Design review of an antibody Fv against a putative acetyltransferase

The target was a putative acetyltransferase, or possibly one domain of it.

Target sequence: MEVIHDKVNNRFVINIDGLDSFVEYSLNEKEMNLYHTYTPPQLRGKGLAEKVVLSAIEYAKENSLKVIPSCSYVAVFMQRHPEYSELLK

Starting Fv, numbered sequentially along each chain: VH: QVQLQQSGAELVKPGASVKLSCKASGYTFTDSALQWVKQRPGQGLEWIGEIIPVDEDANYNQKFKGKATLTVDTSSSTAYMQLSSLTSEDSAVYYCANYYGYIVYWGQGTTLTVSS VL: DVVMTQTPLSLPVSLGDQASISCRSSQSLPKSSSELGLHWYLQKPGQSPKLLIYKASNRASGVPDRFSGSGSGTDFTLKISRVEAEDLGVYFCSQLFNSSTTFGGGTKLEIK

Co-folded model of the target and the binder:
């Protein structure tokens, strides 16, 4: 399952059987605000939220962006991954 | 005040399954991961796995895959761990713990005894 | 998987002694990552573990300043400058990395 960076809608997304699991962001020149994470109930428990958030984090790292963890999933993710703590604003 | 109240002691037979509970209060249940830890008598701590309540996403120590299943009921702020195909090696105290960048609050533990 | 090795397994002391407990990781993690994920717990007899030191060197709320943590990379140390009776119990280190937690085997601090 591949994560797609949907730059038109400002999100990282996995589509399975017509259902989207994603994280949405807003962006300025220095910061990526990850403000909404969603996984449809039919797709929960498969690790999809982790995959889309990880892709967003790696994009922020590659582009020298600080991360603002505005939704609870991303906040917990950043707590669980001290290896990415330098990206926190 | 954060509290993690665990279910009472269990005595079960080999080959059975058991479901342990951990009720959280004093914080927003969906704001942290909830972890499970095993401690056999006189021995150290083993991390079993964690569950992130907002997405119900669970991550397991490889040693416990197929043994432990983590679930939550967010409406009651309760986490569950089911242990299957029980053997005497599963006799232990099991802790739940909440996580805010490190483990901060631990439940009181649930003693599981697997005996024929 | 990271393996955390604690030494010694048992540490007999007299009250008032200095105590030192070592924790080593099996993998070389990035320095900042290893320190941010390295924590210490104390478990007194019949009780749940309690947080003592977080992120290698920060004392948790209510922990006396006779406790200090230090170290980096693969090697971490917990020191107690003057052991008191309330300090007796089993000490555990833990390492968080990539959403996985590994505990050290424990060190029992006990009276000679």
């Amino acid at each position: 399952m591949e994560v797609i960076h949907d730059k038109v809608n400002n999100r990282f997304v996995i589509n399975i059987d017509g259902l989207d699991s994603f994280v949405e962001y807003s962006l300025n020149e220095k910061e990526m605000n990850l403000y909404h994470t969603y996984t449809p109930p039919q797709l929960r428990g498969k690790g999809l939220a982790e995959k889309v958030v990880l892709s967003a984090i790696e994009y922020a790292k590659e582009n020298s962006l600080k991360v603002i963890p505005s939704c609870s999933y991303v906040a917990v993710f950043m707590q669980r991954h001290p290896e990415y703590s330098e990206l926190l604003k | 005040q954060v509290q993690l109240q665990q279910s009472g002691a269990e005595l079960v037979k080999p080959g059975a399954s058991v479901k342990l509970s951990c009720k959280a209060s004093g914080y927003t249940f969906t704001d942290s991961a909830l972890q499970w830890v095993k401690q056999r008598p006189g021995q150290g701590l083993e991390w079993i796995g964690e569950i992130i309540p907002v997405d119900e996403d669970a991550n397991y120590n490889q040693k416990f895959k197929g043994k432990a299943t983590l679930t939550v009921d967010t409406s009651s702020s309760t986490a569950y761990m089911q242990l299957s195909s029980l053997t005497s090696e599963d006799s232990a105290v099991y802790y739940c713990a909440n996580y805010y960048g490190y483990i901060v609050y631990w439940g009181q533990g649930t003693t599981l005894t697997v005996s024929s | 998987d990271v393996v955390m090795t604690q030494t010694p397994l048992s540490l007999p002391v007299s009250l008032g002694d200095q105590a030192s407990i070592s924790c080593r990781s099996s993998q070389s993690l990035p320095k900042s990552s290893s320190e941010l994920g390295l924590h210490w717990y104390l478990q007194k007899p019949g009780q749940s573990p309690k947080l003592l030191i977080y992120k290698a060197s920060n004392r948790a709320s209510g922990v006396p300043d006779r406790f200090s943590g230090s170290g980096s990379g693969t090697d971490f140390t917990l020191k107690i400058s003057r052991v008191e009776a309330e300090d007796l119990g089993v000490y555990f280190c833990s390492q968080l990395f990539n959403s996985s937690t590994t505990f050290g085997g424990g060190t029992k601090l006990e009276i000679k």

The site took in a target strand and adjoining loop from Thr37 to Gly47, a helix carrying Glu50, and a largely helical stretch from Ser72 to Glu86. All structures and changes in binding were computed, not measured. Each variant was built on and compared with the incumbent, the best design up to that point.

1. Light-chain F97D replaced a CDR-L3 phenylalanine that lay against target Glu83. Given this replacement, the Fv was predicted to bind worse, and the starting design stayed. No reliable pose emerged. Aspartate probably gave up the ring's packing surface while bringing a negative charge close to the glutamate.

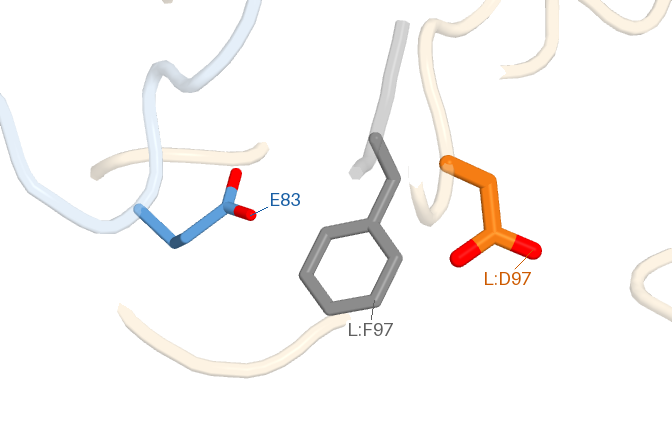
Light-chain F97D overlaid on the earlier pose beside target Glu83, with the old side chain gray, the new one orange and target residues blue. Throughout, dashed lines are the polar contacts of just the one model drawn; only those that persist from model to model count as bonds in the text.

2. Light-chain N98K/S100R changed two CDR-L3 residues: Asn98 made a backbone hydrogen bond to target Glu83, while Ser100 had no persistent contact. Benchmarked against the incumbent, the variant ranked higher for predicted binding, and both replacements were carried forward. Lys98 kept the bond and also packed on Glu83, whereas Arg100 found no lasting partner. Positive charge may have suited this acidic patch, though neither replacement was tested alone.

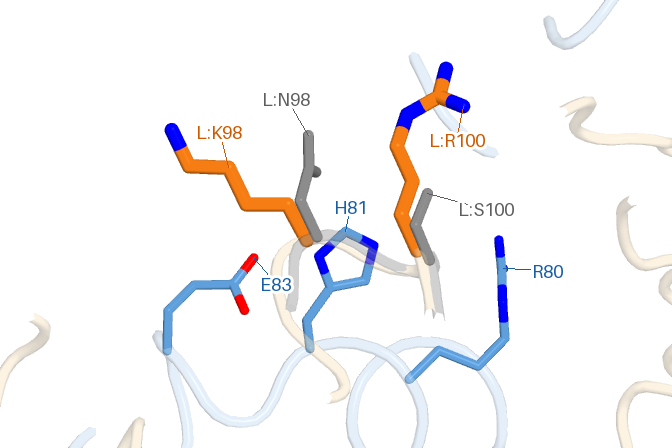
Light-chain N98K/S100R with target Arg80, His81 and Glu83.

3. Heavy-chain I52H was paired with light-chain L36T. Ile52, in CDR-H2, packed on target Tyr73, Val76 and Arg80, and Leu36, in CDR-L1, grazed target Pro82 and Ser85. Predicted affinity fell far below the incumbent's, and the pair was dropped. The complex could not be placed with confidence. A polar imidazole may have fitted poorly against the largely nonpolar helix face, but the loss of leucine could also have contributed.

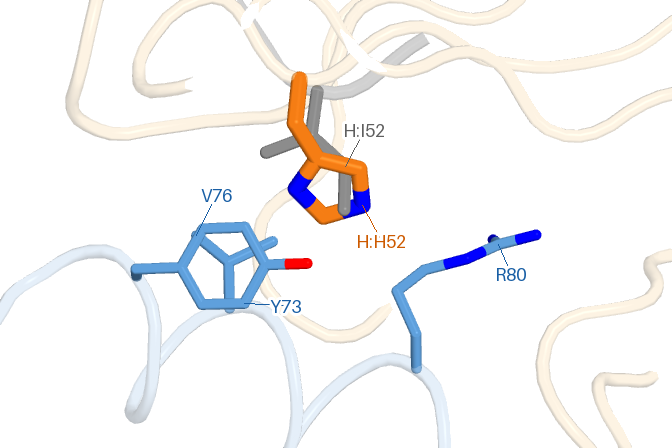
Heavy-chain I52H with target Tyr73, Val76 and Arg80.

4. Light-chain S99D altered a CDR-L3 serine that hydrogen-bonded to target Arg80, including backbone to backbone, and rested on Arg80 and His81. Following the replacement, the modelled complex was less stable, so serine stayed. Asp99 kept the backbone bond and formed a salt bridge with Arg80, but it also approached target Glu50, and light-chain Lys98 stopped packing on target Glu83. Repulsion and lost packing apparently outweighed the new ion pair.

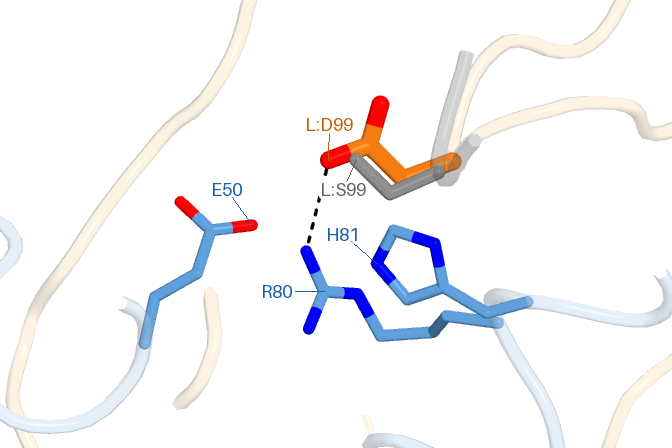
Light-chain S99D with target Glu50, Arg80 and His81.

5. Heavy-chain N59E replaced a CDR-H2 asparagine that only brushed target Arg80. With glutamate there, the Fv was expected to bind worse, and the incumbent stood. Glu59 ended up near target Glu50 and made no salt bridge with the arginine. Heavy-chain Tyr100 gained packing on target Gln79, but this seemingly did not offset the meeting of like charges.

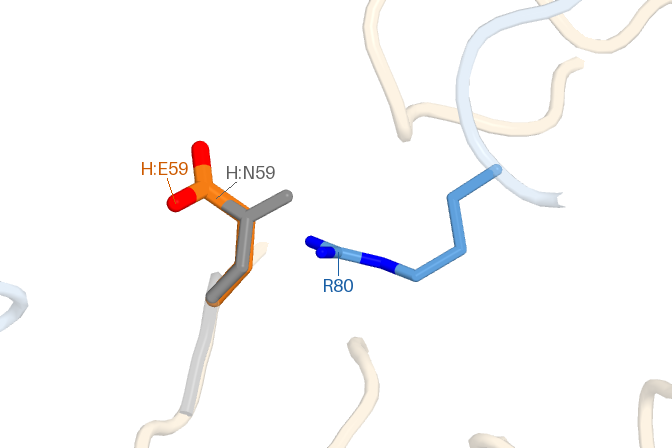
Heavy-chain N59E with target Arg80.

6. Heavy-chain E50P/Y99S changed Glu50 in CDR-H2, which packed and formed a salt bridge with target Arg80, and Tyr99 in CDR-H3, which leaned on target Gln79. The variant ranked far below the incumbent for predicted binding and was set aside. It had no dependable pose. Proline could not supply the salt bridge and may have distorted the backbone, while serine lacked the ring's reach. Either could have accounted for the loss.

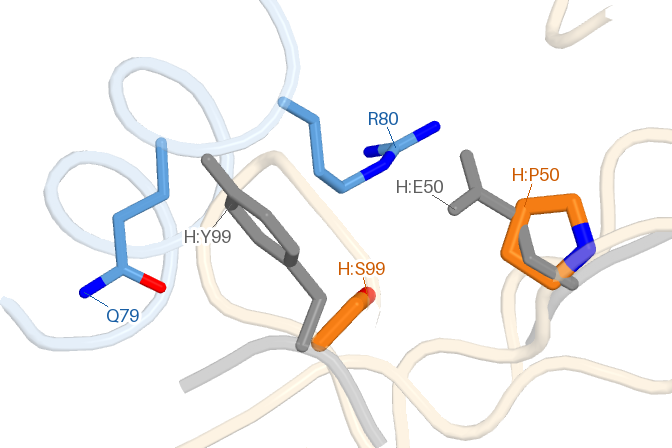
Heavy-chain E50P/Y99S overlaid on the earlier pose, with target Gln79 and Arg80.

7. Heavy-chain D57F replaced a CDR-H2 aspartate that sat against target Gly47 and hydrogen-bonded to its backbone. Computed affinity dropped sharply, and aspartate was kept. No convincing pose was found. The exposed backbone at the start of a helix generally welcomes a hydrogen-bond acceptor, so a bulky phenyl ring probably both lost the bond and crowded the spot.

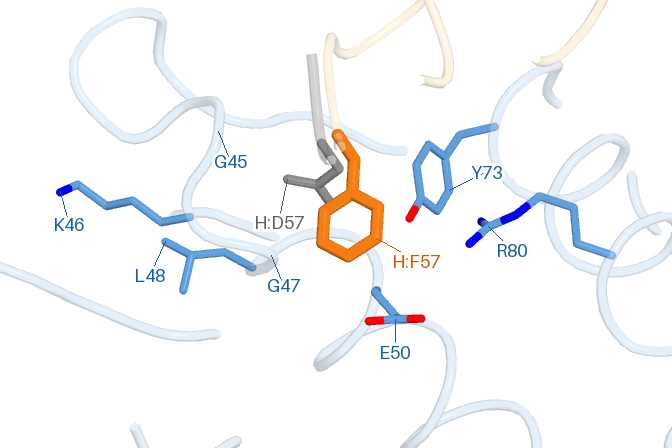
Heavy-chain D57F overlaid on the earlier pose, with target Gly45 to Leu48, Glu50, Tyr73 and Arg80.

8. Heavy-chain I52D came with light-chain G37K. Ile52 lay on target Tyr73, Val76 and Arg80, and Gly37, in CDR-L1, made faint contact with target Pro82. The resulting complex was predicted to be far less stable, and neither replacement was kept. Its pose was uncertain. Burying a carboxylate against tyrosine and valine would be costly, and lysine may not have fitted in glycine's place, so the cause remained unresolved.

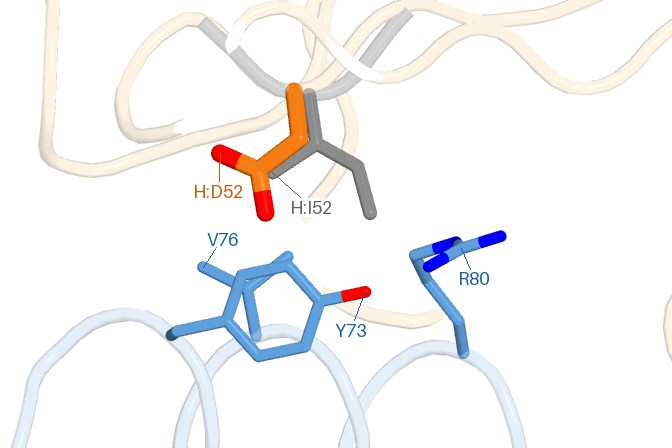
Heavy-chain I52D overlaid on the earlier pose, with target Tyr73, Val76 and Arg80.

9. Heavy-chain D55Y changed a CDR-H2 aspartate that hydrogen-bonded to target Thr39 and packed on Ala49 and Tyr73. Given tyrosine, the Fv was predicted to bind better, and the variant became the incumbent. On the target, Tyr55 packed against Thr37, Tyr38, Thr39, Arg44, Ala49 and Tyr73. It hydrogen-bonded to Thr37 and to the backbones of Thr37 and Tyr38, while its own backbone bonded to that of Gly45. Heavy-chain Asp57 traded its bond to the target Gly47 backbone for one to the target Glu50 backbone, and packed on Tyr73. The ring probably filled space that aspartate had left open, with the hydroxyl reaching the strand.

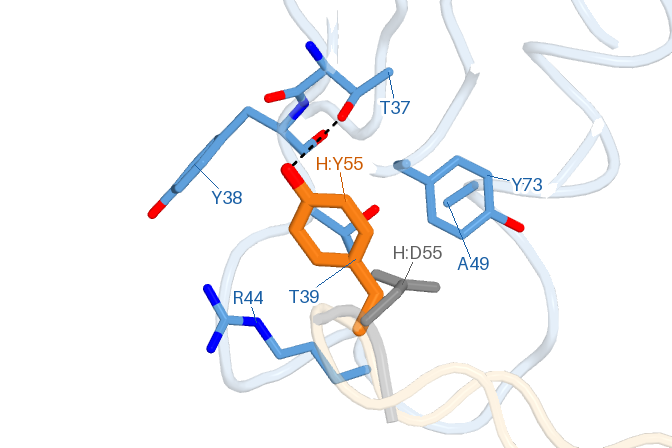
Heavy-chain D55Y with target Thr37, Tyr38, Thr39, Arg44, Ala49 and Tyr73.

10. Heavy-chain D31E was combined with light-chain L96T. Asp31, in CDR-H1, skimmed target Ser72, Val76 and Gln79, while Leu96, in CDR-L3, packed on target Arg80 and Pro82. Against the incumbent, the variant ranked far lower for computed binding and was discarded. Glu31 remained peripheral, and Thr96 held no steady contact. Heavy-chain Ile52 also came away from target Val76, and heavy-chain Asp57 lost its bond to the target Glu50 backbone and its packing on Tyr73. Losing leucine's nonpolar reach was a plausible cause, though it was not isolated.

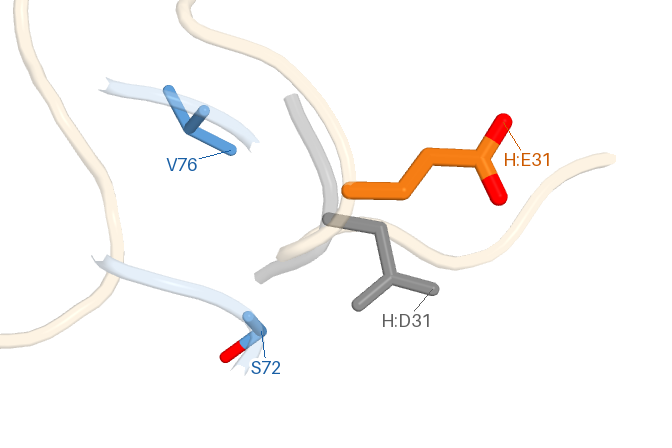
Heavy-chain D31E with target Ser72 and Val76.

11. Light-chain T101V replaced a CDR-L3 threonine that hydrogen-bonded to target Arg80. Predicted affinity was about unchanged, and the incumbent remained. Valine, similar in shape but lacking the hydroxyl, made no lasting contact. The bond probably added little, since the arginine had other partners.

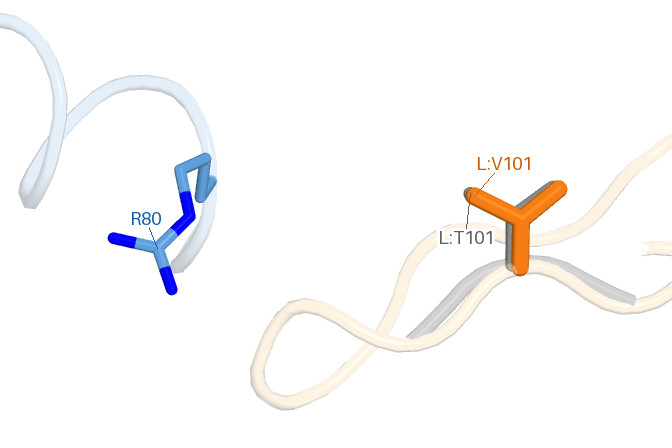
Light-chain T101V with target Arg80.

12. Heavy-chain I52T/N59Y changed Ile52, which rested on target Tyr73 and Val76, and Asn59, which grazed target Glu50. Afterward the modelled complex was about equally stable, and the pair was not adopted. Thr52 packed on target Arg80 instead, and Tyr59 hydrogen-bonded to target Glu50 and packed on it and Arg80. Heavy-chain Ala33 lost touch with Arg80, and heavy-chain Asp57 exchanged its bonds to target Tyr73 and the Glu50 backbone for one to the Gly47 backbone. Gains and losses may have cancelled.

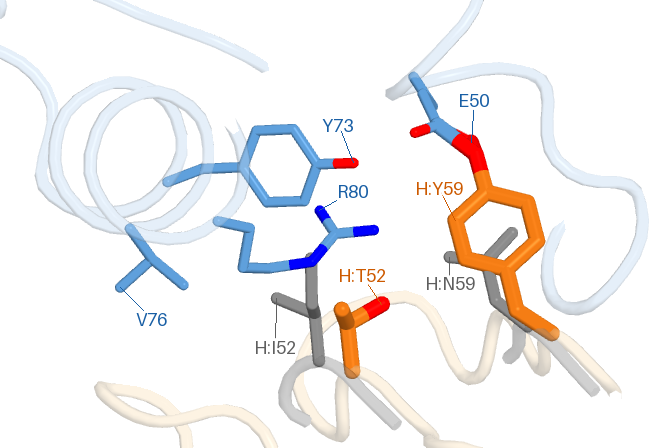
Heavy-chain I52T/N59Y with target Glu50, Tyr73, Val76 and Arg80.

13. Heavy-chain Y55N was joined by light-chain K98V. Tyr55 bridged the target's Thr37 strand, Arg44 loop and Tyr73, while Lys98 packed on target Glu83 and made a backbone hydrogen bond to it. With both replacements, the Fv was expected to bind far worse, so the incumbent stayed. No trustworthy pose emerged. Asparagine was probably too short to reproduce the tyrosine's contacts, and valine removed a positive charge beside the glutamate; their shares could not be separated.

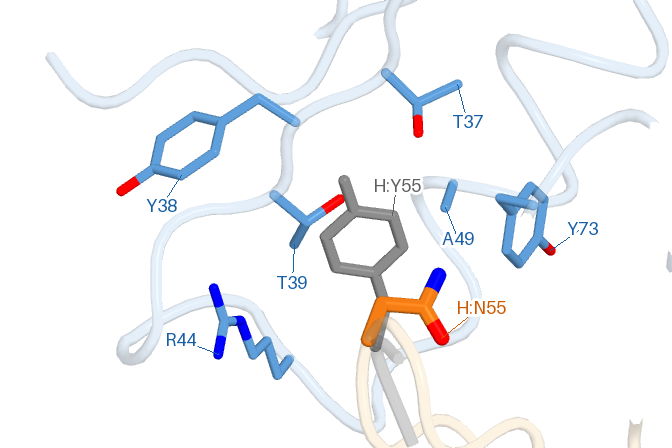
Heavy-chain Y55N overlaid on the earlier pose, with target Thr37, Tyr38, Thr39, Arg44, Ala49 and Tyr73.

14. Heavy-chain E56L replaced a CDR-H2 glutamate that only just reached target Gly45. The variant ranked about level with the incumbent for predicted binding and was not carried forward. Leu56 packed on target Arg44, but such a contact at the rim may have buried too little surface to matter.

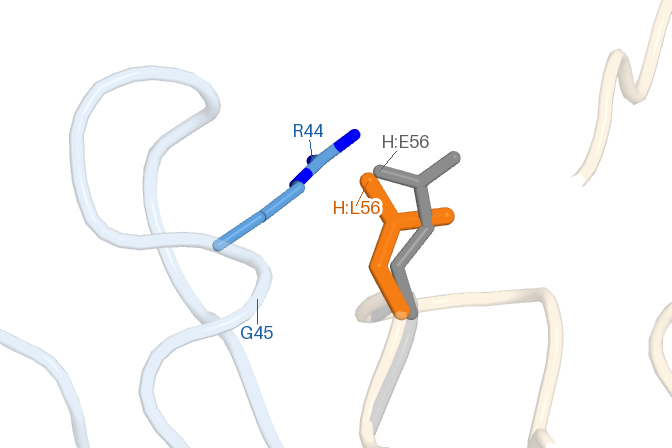
Heavy-chain E56L with target Arg44 and Gly45.

15. Heavy-chain Y55D was paired with light-chain R100I. Tyr55 held its network around target Thr37, Arg44 and Tyr73, and Arg100 had no stable contact. Computed affinity diminished, and the incumbent was retained. Asp55 packed only on target Tyr73, while Ile100 engaged nothing consistently. The result mirrored variant 9, which pointed to the missing tyrosine, although the lost positive charge may also have counted.

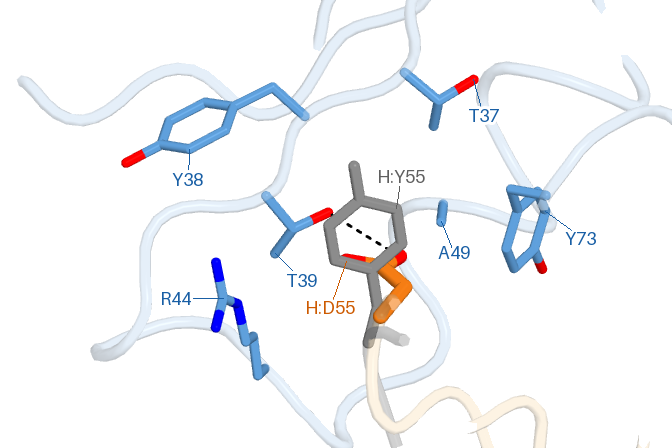
Heavy-chain Y55D with target Thr37, Tyr38, Thr39, Arg44, Ala49 and Tyr73.

16. Heavy-chain D57E came with light-chain F97L. Asp57 packed on target Gly47 and Tyr73 and hydrogen-bonded to Tyr73 and the target Glu50 backbone; Phe97 lay on target Glu83. Following the pair, the complex was predicted to be about as stable as before, and the incumbent stood. Glu57 kept those contacts, adding bonds to the target Leu48 and Ala49 backbones and packing on Ala49. Leu97 still rested on Glu83. Both replacements preserved the essential chemistry, which probably explained the tolerance, but the extra bonds brought no evident net gain.

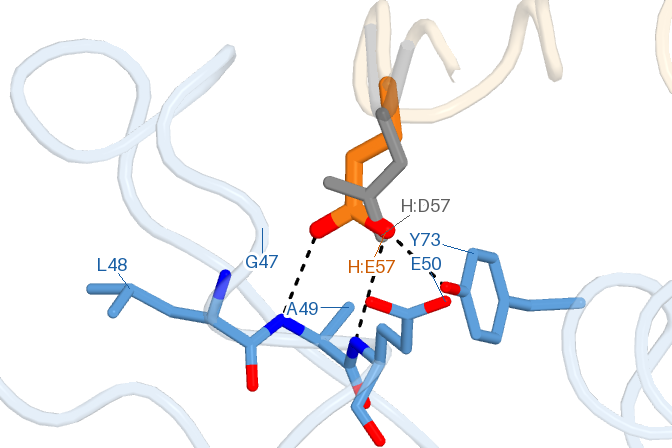
Heavy-chain D57E with target Gly47, Leu48, Ala49, Glu50 and Tyr73.

17. Heavy-chain D31N was combined with light-chain N58E. Asp31 lightly touched target Ser72, Val76 and Gln79, and Asn58, in CDR-L2, had no persistent contact. Given these replacements, the Fv was predicted to bind better, and both were kept. Asn31 only brushed Ser72 and Val76, and Glu58 made no steady contact. The contacts did not explain the gain, and neither replacement could be credited alone.

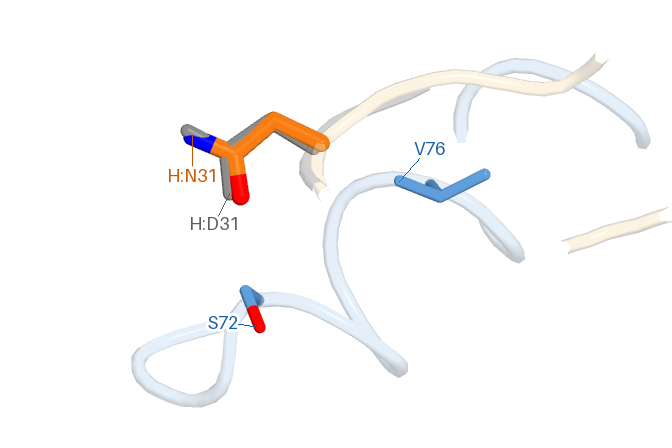
Heavy-chain D31N with target Ser72 and Val76.

Variant 17 was the best design overall, carrying heavy-chain D31N/D55Y and light-chain N58E/N98K/S100R. It ranked far above the start for predicted binding, with a confidently modelled interface.

Final Fv: VH: QVQLQQSGAELVKPGASVKLSCKASGYTFTNSALQWVKQRPGQGLEWIGEIIPVYEDANYNQKFKGKATLTVDTSSSTAYMQLSSLTSEDSAVYYCANYYGYIVYWGQGTTLTVSS VL: DVVMTQTPLSLPVSLGDQASISCRSSQSLPKSSSELGLHWYLQKPGQSPKLLIYKASERASGVPDRFSGSGSGTDFTLKISRVEAEDLGVYFCSQLFKSRTTFGGGTKLEIK

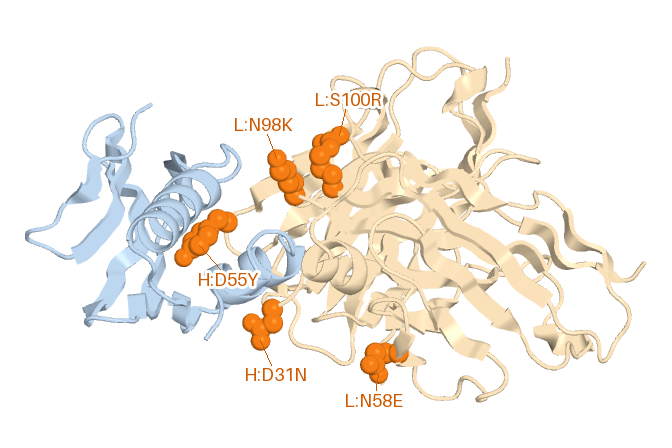
The final complex, with the target pale blue, the Fv pale orange and side chains that differ from the start as orange spheres.

For this target, the predictions favored an interface carried mainly by CDR-H2 and CDR-L3. The clearest preference was tyrosine at heavy-chain 55, long enough to pack between target Arg44 and Tyr73 and bond to the Thr37 strand. Heavy-chain 57 suited a carboxylate, aspartate or glutamate, facing the target backbone from Gly47 to Glu50. Heavy-chain Ile52 and Val54 supplied nonpolar cover around target Tyr73 and Val76, although threonine at 52 was tolerated alongside Tyr59.

The favored designs surrounded target Arg80 with a salt bridge from heavy-chain Glu50, packing from heavy-chain Ala33 and Tyr99 and light-chain Leu96, and a backbone bond from light-chain Ser99. Near target Glu83, they had a sizeable nonpolar residue at light-chain 97 and lysine at 98, the latter introduced together with Arg100. Light-chain Ser32 added a hydrogen bond to target Glu86.

The predictions disfavored new acids at light-chain 97, light-chain 99 and heavy-chain 59, each near a target glutamate, and phenylalanine at heavy-chain 57. On evidence from paired replacements only, they also argued against histidine or aspartate at heavy-chain 52, shrinking light-chain Leu96, and removing heavy-chain Glu50 and Tyr99 together.